# A nanobody interface with toxin HicA

Target, the bacterial toxin HicA: MKVDDVVARMAANPRNVRYADLVRVCEHHFGTPRRSGGSHAVFRTPWPGDPRVNIQDDHGKAKAYQVRQVLAAIDRLTEGGAT

Starting nanobody, numbered sequentially along the chain: EVQLVESGGGVVQPGGSLRLSCAASGFRISRVLMYWYRQAAGIERELIASITREGGIYYVDSVKGRFTISRDNSENTMYLQMNSLRAEDTGLYYCARRGPFDPDYRDDNGEWPMYWGQGTLVTVSS

Structure prediction before any mutation:
């Protein structure tokens, strides 16, 4: 399943997203996590101050508010383009 | 300034069709996830369709096969073609995009801040 299809599913139902799928989406958009271990991963962003994208494994599921944060981060990344 | 303006709502009979438009300004619809929501009287807004930057599409089960989301990037406008309309489709239809990323924000009751249009009313009645 393409990453874009996962993004569409995340947007539709942020309360029912597998952690592994959220990790895959974040790796695609933000690269290798700066910290990864146990129950969470932290991704760098290209923006001033390096605001972080942090996602946590909750018994195999992603946390809904983090899914929503990731969706907003993807929009910011793609709206700004390569600049 | 981000603005979203819906149009195309109206009164139709069951089985009829309408095409809604969402004209955007202040951003490019081709670069972000875009959504259609609807709200019937007395209930919360319901996500009914979305389209991703790369064209990934979601529909809620109740509209699959009847509604079609699309966009015209050159006109910066998103559309919702609604066919085979039913009484339960009656409601105020909104287009939306997600609000800005804030790593410190945590929504208490489920929804990330969104930019909304004013809505366009669809009434399906005989």

All structures and binding effects here are computer predictions, not measurements.

## CDR2 and CDR3 against the target helices

Trial 1. Is binding lost with T52→G in the binder's CDR2?

Prediction: No, it is preserved. Threonine hydrogen-bonds to target D4 and rests against D4 and A8, whereas glycine only grazes D4. Those contacts appear dispensable, and the starting design remains the running best.

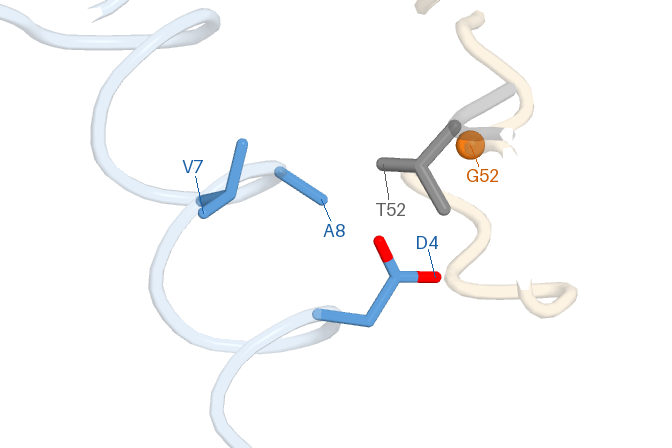
T52→G beside target D4, V7 and A8, with the old side chain in gray, the new in orange and target residues in blue. Each close-up shows one of several predicted models, with close polar atoms joined by dashes; the text counts only contacts that most of the models share.

Trial 2. What does W112→D in CDR3 do to affinity?

Prediction: Nothing meaningful, so it is not kept. Tryptophan lies across target R68, Q69 and A72. Aspartate touches only R68 but forms a salt bridge with it, which may offset the lost packing.

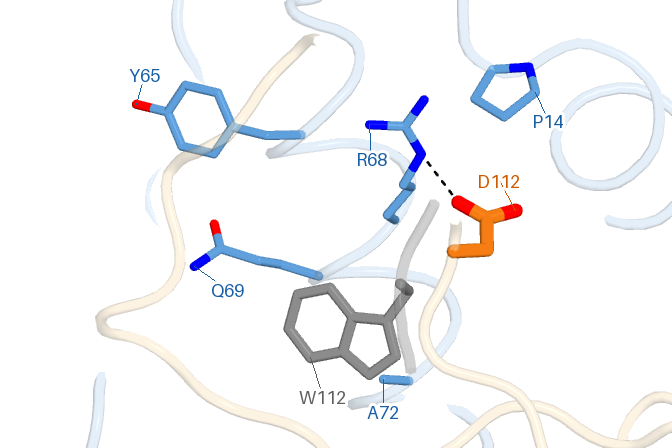
W112→D near target R68, Q69 and A72.

Trial 3. Is the CDR3 variant G110→W worse at binding than the running best?

Prediction: No, they are comparable, and glycine stays. A backbone hydrogen bond to target R68 disappears, and the tryptophan makes only glancing contact, suggesting that its bulk adds little to the interface.

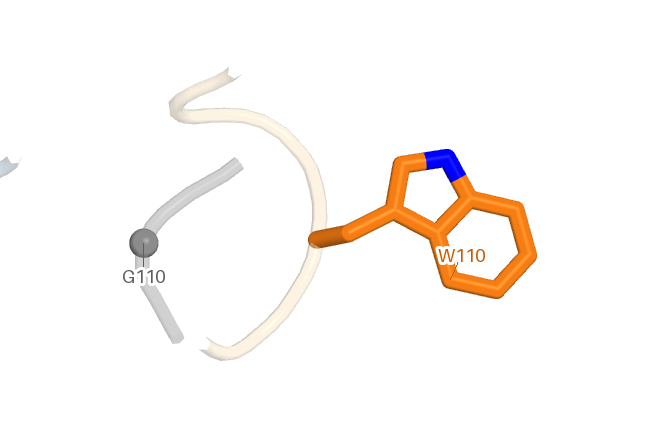
G110→W, with the old binder laid onto the new pose and no target residue close enough to draw.

Trial 4. Is R98→Y in CDR3 an upgrade for binding?

Prediction: Yes, and it becomes the running best. Tyrosine keeps the contacts with target L71 and A72 and adds R68. A neutral ring plausibly suits this partly hydrophobic patch better than a positive charge near R68. Elsewhere, binder L33 reaches target L71 and binder Y35 hydrogen-bonds to the backbone of target A11, although some other contacts lapse.

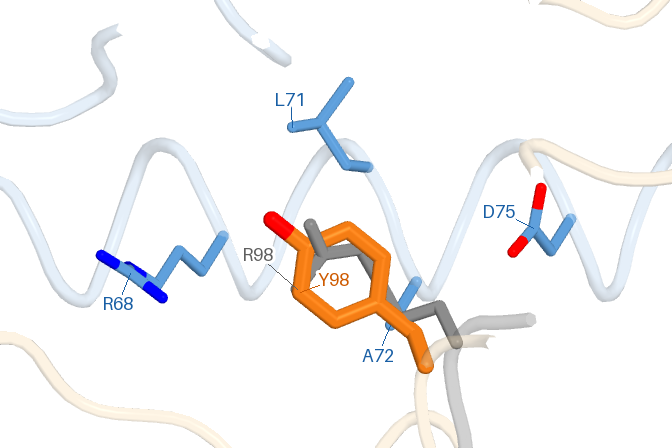
R98→Y beside target R68, L71, A72 and D75.

Trial 5. True or false: R106→W in CDR3 strengthens binding.

Prediction: False; binding gets weaker, so arginine stays. Both side chains lean on target Y65, and the contacts do not explain the decline.

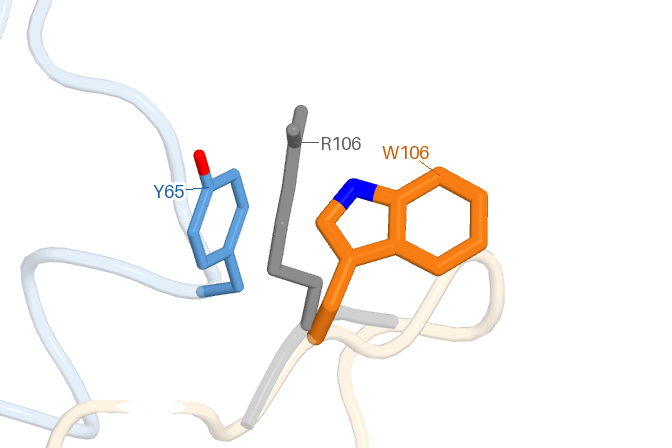
R106→W next to target Y65.

Trial 6. Is binding lost with F101→S in CDR3?

Prediction: Yes, it declines sharply. Phenylalanine sits among target W47, P51, V53, Q69, A72 and A73, a largely hydrophobic pocket. The serine variant cannot be placed reliably on the target, so its contacts are unknown, but a small polar group probably cannot replace the ring.

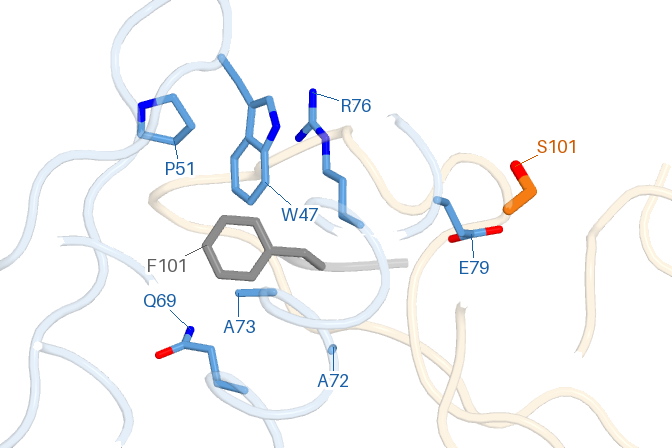
F101→S laid onto the earlier design's pose, near target W47, P51, Q69, A72 and A73.

## CDR1 and the CDR3 contact with target W47

Trial 7. What does L33→Y in CDR1 do to affinity?

Prediction: It lowers it greatly. Leucine nestles against target A11 and L71. Tyrosine keeps L71 and the backbone hydrogen bond to target D75 but trades A11 for V7, while binder Y35 loses its bond to target A11. The larger ring may disturb how CDR1 sits.

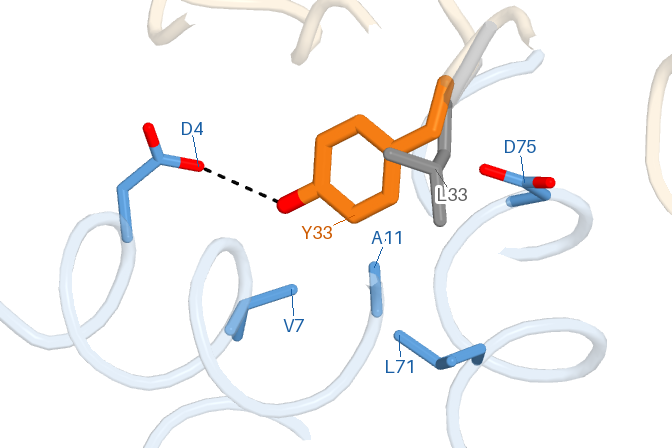
L33→Y among target V7, A11, L71 and D75.

Trial 8. Does the F101→M variant bind worse than the running best?

Prediction: Yes, worse. Methionine retains only target A72 and A73 from the pocket that phenylalanine occupies. Hydrophobicity alone seems insufficient without the ring's breadth and shape.

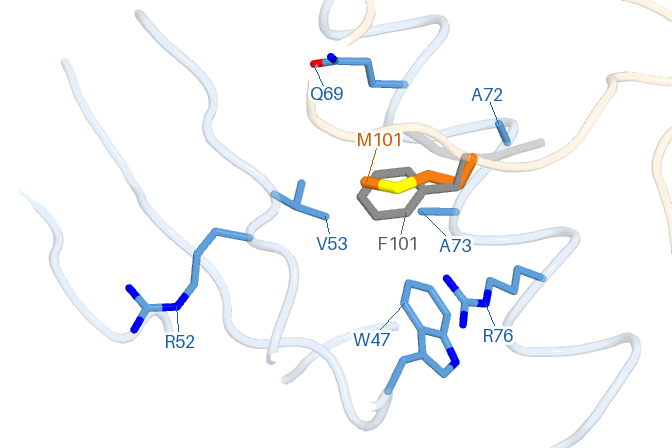
F101→M near target W47, V53, A72 and A73.

## CDR2 and CDR1 at the target's N-terminal helix

Trial 9. Is E54→H in CDR2 an upgrade over the running best?

Prediction: Yes, and it is carried forward with R98→Y. Glutamate holds a negative charge close to the equally negative target D4, whereas histidine touches D4 and hydrogen-bonds to it. Relief of that repulsion, together with the new bond, likely outweighs the bonds to D4 that binder T52 and G56 lose.

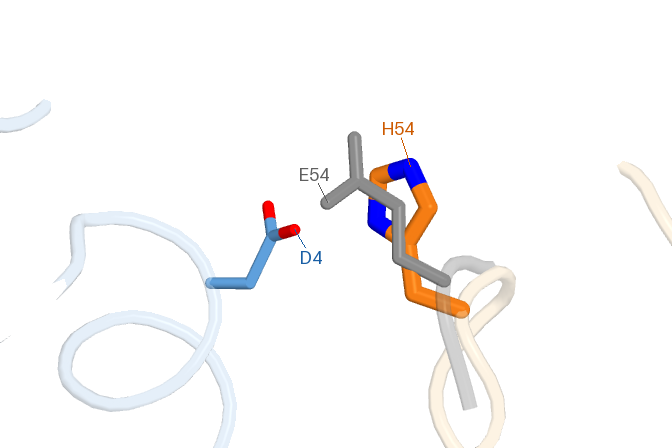
E54→H next to target D4.

Trial 10. True or false: G56→T in CDR2 strengthens binding.

Prediction: False; binding is essentially unchanged, and glycine stays. Glycine has no lasting contact in the running best, while threonine hydrogen-bonds to target D4 and touches A8. Binder T52 also regains its bond to D4, but binder R31 loses one to the backbone of target T78. Added contacts need not bring a net gain.

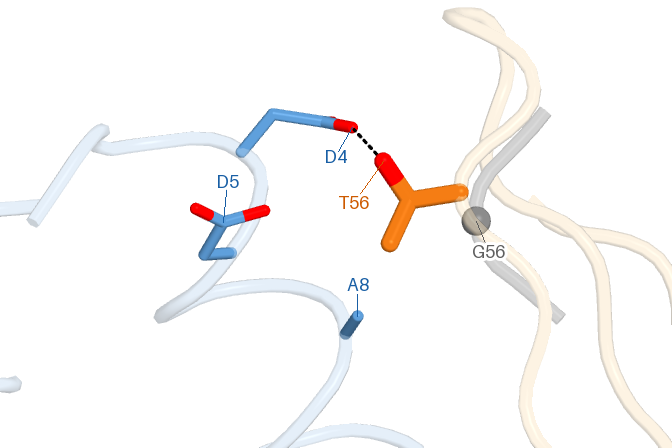
G56→T beside target D4, D5 and A8.

Trial 11. Is binding lost with L33→G in CDR1?

Prediction: Yes, it declines. The backbone bond to target D75 survives, but the packing against A11 and L71 vanishes, as does the bond from binder Y35 to target A11. Taken with the tyrosine result, this suggests a site suited to a medium-sized hydrophobic side chain.

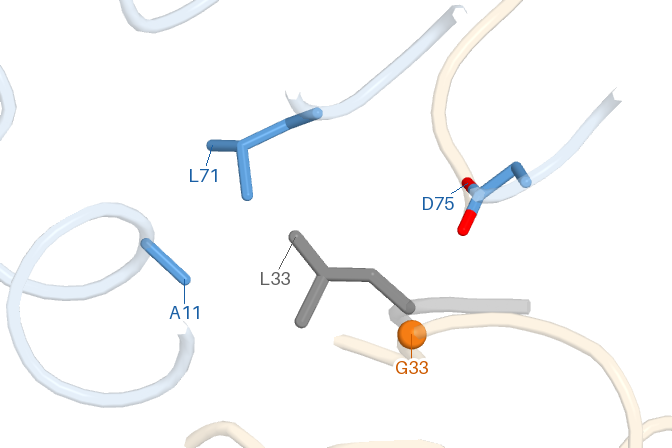
L33→G near target A11, L71 and D75.

Trial 12. What does T52→Y in CDR2 do to affinity?

Prediction: It lowers it steeply. Threonine touches target A8, whereas tyrosine meets D4 and V7. Hydrogen bonds to the backbones of target A11 and T78 are lost, along with a salt bridge from binder E111 to target R15. Since glycine is tolerated here, excess bulk is the likely problem.

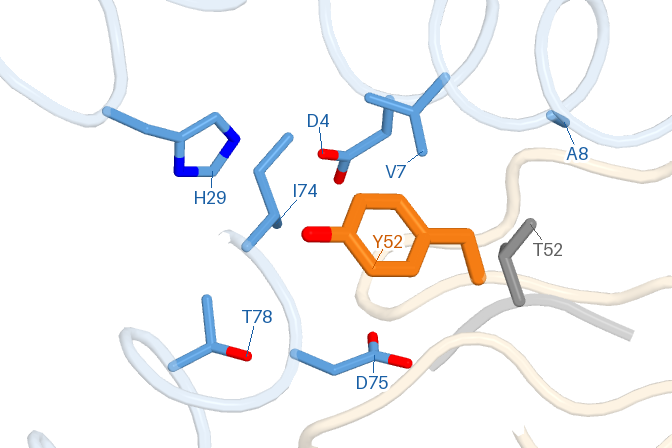
T52→Y among target D4, V7, A8, I74 and T78.

## Polar and aromatic positions in CDR3

Trial 13. Is the D102→H variant worse at binding than the running best?

Prediction: Yes, worse. Either residue makes a backbone hydrogen bond to target Q69, but binder N109 and E111 lose their links to target R15. The effect may be indirect, with aspartate supporting the loop's shape.

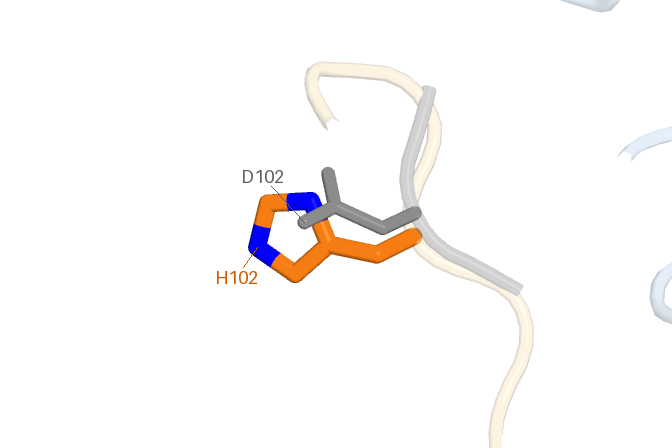
D102→H, with no target residue close enough to draw.

Trial 14. Is R106→M an upgrade for binding?

Prediction: No, it is a large downgrade. Methionine still touches target Y65 and removes a like charge near target K63, but gives up the hydrogen bond that arginine makes to Y65 in this design. Other CDR3 contacts rearrange. Since tryptophan also does worse, arginine's charged tip may help organize the loop, though the contacts do not settle this.

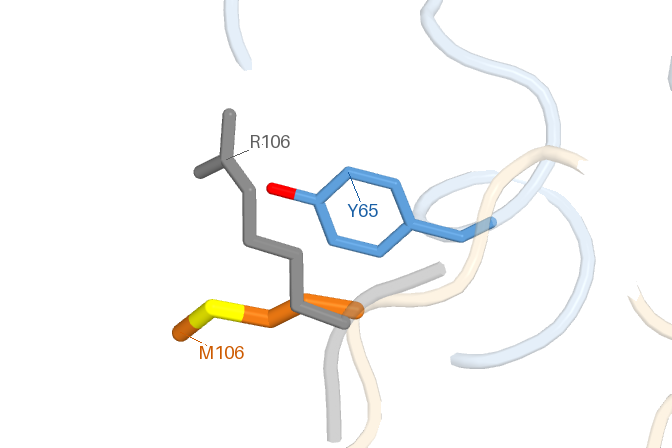
R106→M next to target Y65.

Trial 15. True or false: R97→N strengthens binding.

Prediction: False; binding gets much weaker. Arginine forms a salt bridge with target E79, and the asparagine variant yields no dependable bound structure. Asparagine is shorter and neutral, so loss of that charge pair is a plausible cause.

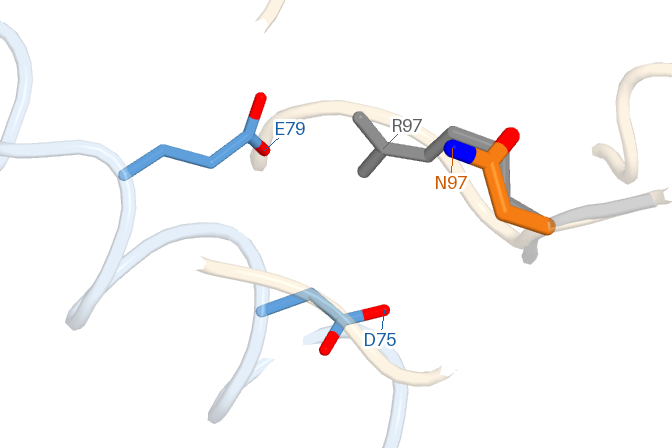
R97→N laid onto the earlier design's pose, near target D75 and E79.

Trial 16. Is binding lost with W112→Y?

Prediction: No, it is gained, and the replacement joins the running best. Tyrosine covers target R68, Q69 and A72, as tryptophan does. Binder Y98 now hydrogen-bonds to target R68, and binder Y105 recovers a backbone bond to target Q69. The smaller ring may let its neighbors settle while preserving packing that aspartate gives up.

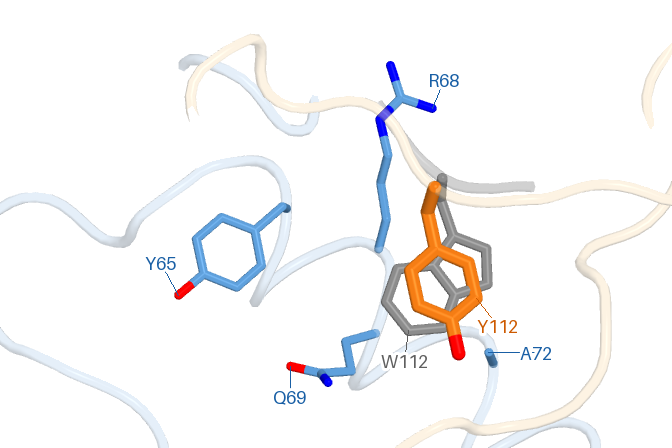
W112→Y beside target Y65, R68, Q69 and A72.

Trial 17. What does F101→V do to affinity?

Prediction: It lowers it. Valine keeps target W47 and A73 and picks up A72 and R76, but loses V53 and Q69. Like serine and methionine, it probably fills the pocket less well than phenylalanine.

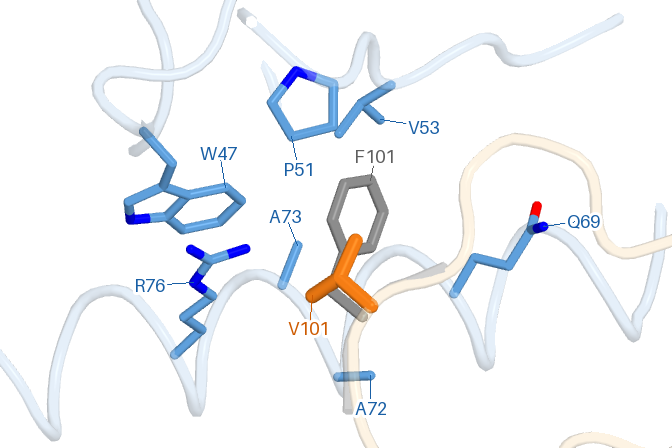
F101→V among target W47, V53, Q69, A72, A73 and R76.

## CDR2 beside target D4 and T78

Trial 18. With Y112 now in the binder, does the G56→T variant bind worse than the running best?

Prediction: No, they are comparable, and glycine again stays. Where glycine makes no stable contact, threonine bonds to target D4 and touches A8, and binder T52 re-engages D4. As before, these extra contacts seem to add little.

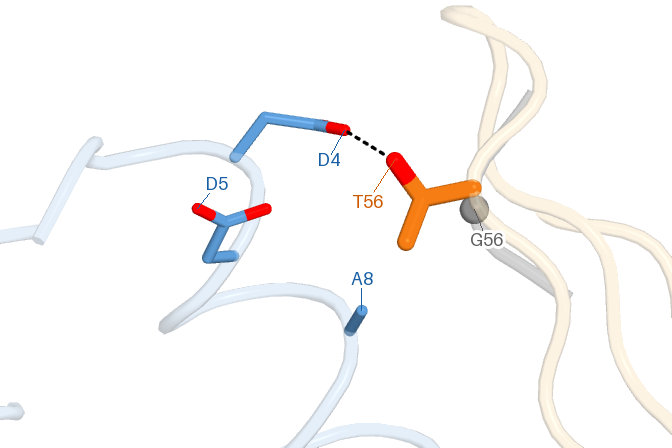
G56→T near target D4, D5 and A8.

Trial 19. Is R53→Y an upgrade for binding?

Prediction: No, it is a sideways move and is not kept. Both residues rest against target T78, and tyrosine also reaches I74. Neither the charge nor the added contact appears decisive.

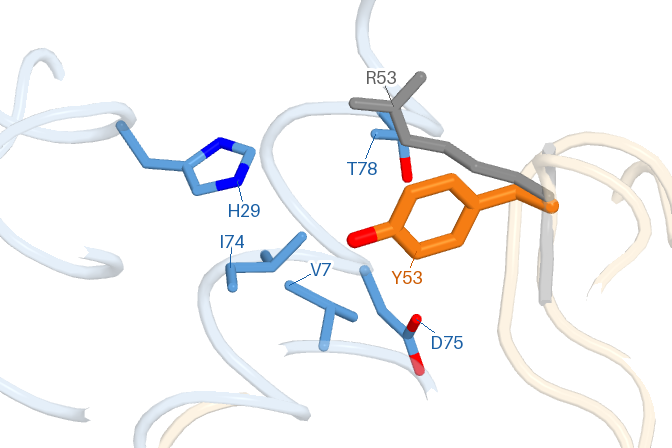
R53→Y near target I74, D75 and T78.

## The whole interface

The overall best design carries E54→H + R98→Y + W112→Y. It is predicted to bind far better than the starting design, with a confidently modelled interface.

Final nanobody: EVQLVESGGGVVQPGGSLRLSCAASGFRISRVLMYWYRQAAGIERELIASITRHGGIYYVDSVKGRFTISRDNSENTMYLQMNSLRAEDTGLYYCARYGPFDPDYRDDNGEYPMYWGQGTLVTVSS

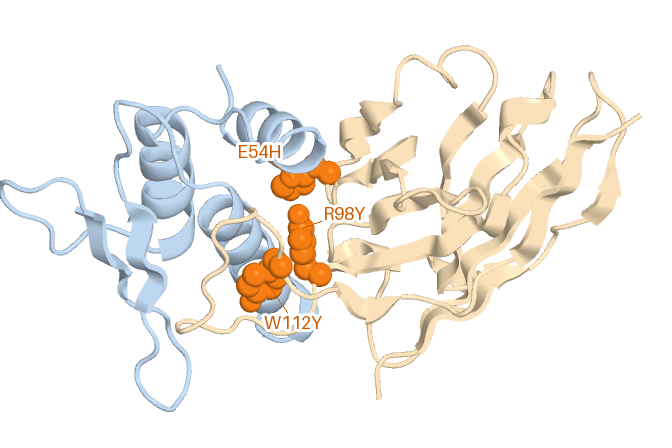
The final complex, with the target in pale blue, the binder in pale orange and the side chains from E54→H + R98→Y + W112→Y as orange spheres.

The predictions favor an aromatic CDR3 surface, with binder F101 in the pocket by target W47 and V53, and binder Y98 and Y112 along the target helix from R68 to A72. They also favor binder R97 paired with target E79, a medium hydrophobic side chain like binder L33 between target A11 and L71, and a hydrogen-bonding partner like binder H54 beside target D4. Binder D102 and R106 are best retained, though the reasons are less clear.

Binder positions 53, 56 and 110 accept the replacements tried without predicted benefit. The predictions argue against removing the ring at 101 or the charges at 97, 102 and 106, placing a bulky ring at 33 or 52, stripping the side chain from 33, or facing target D4 with a negative charge.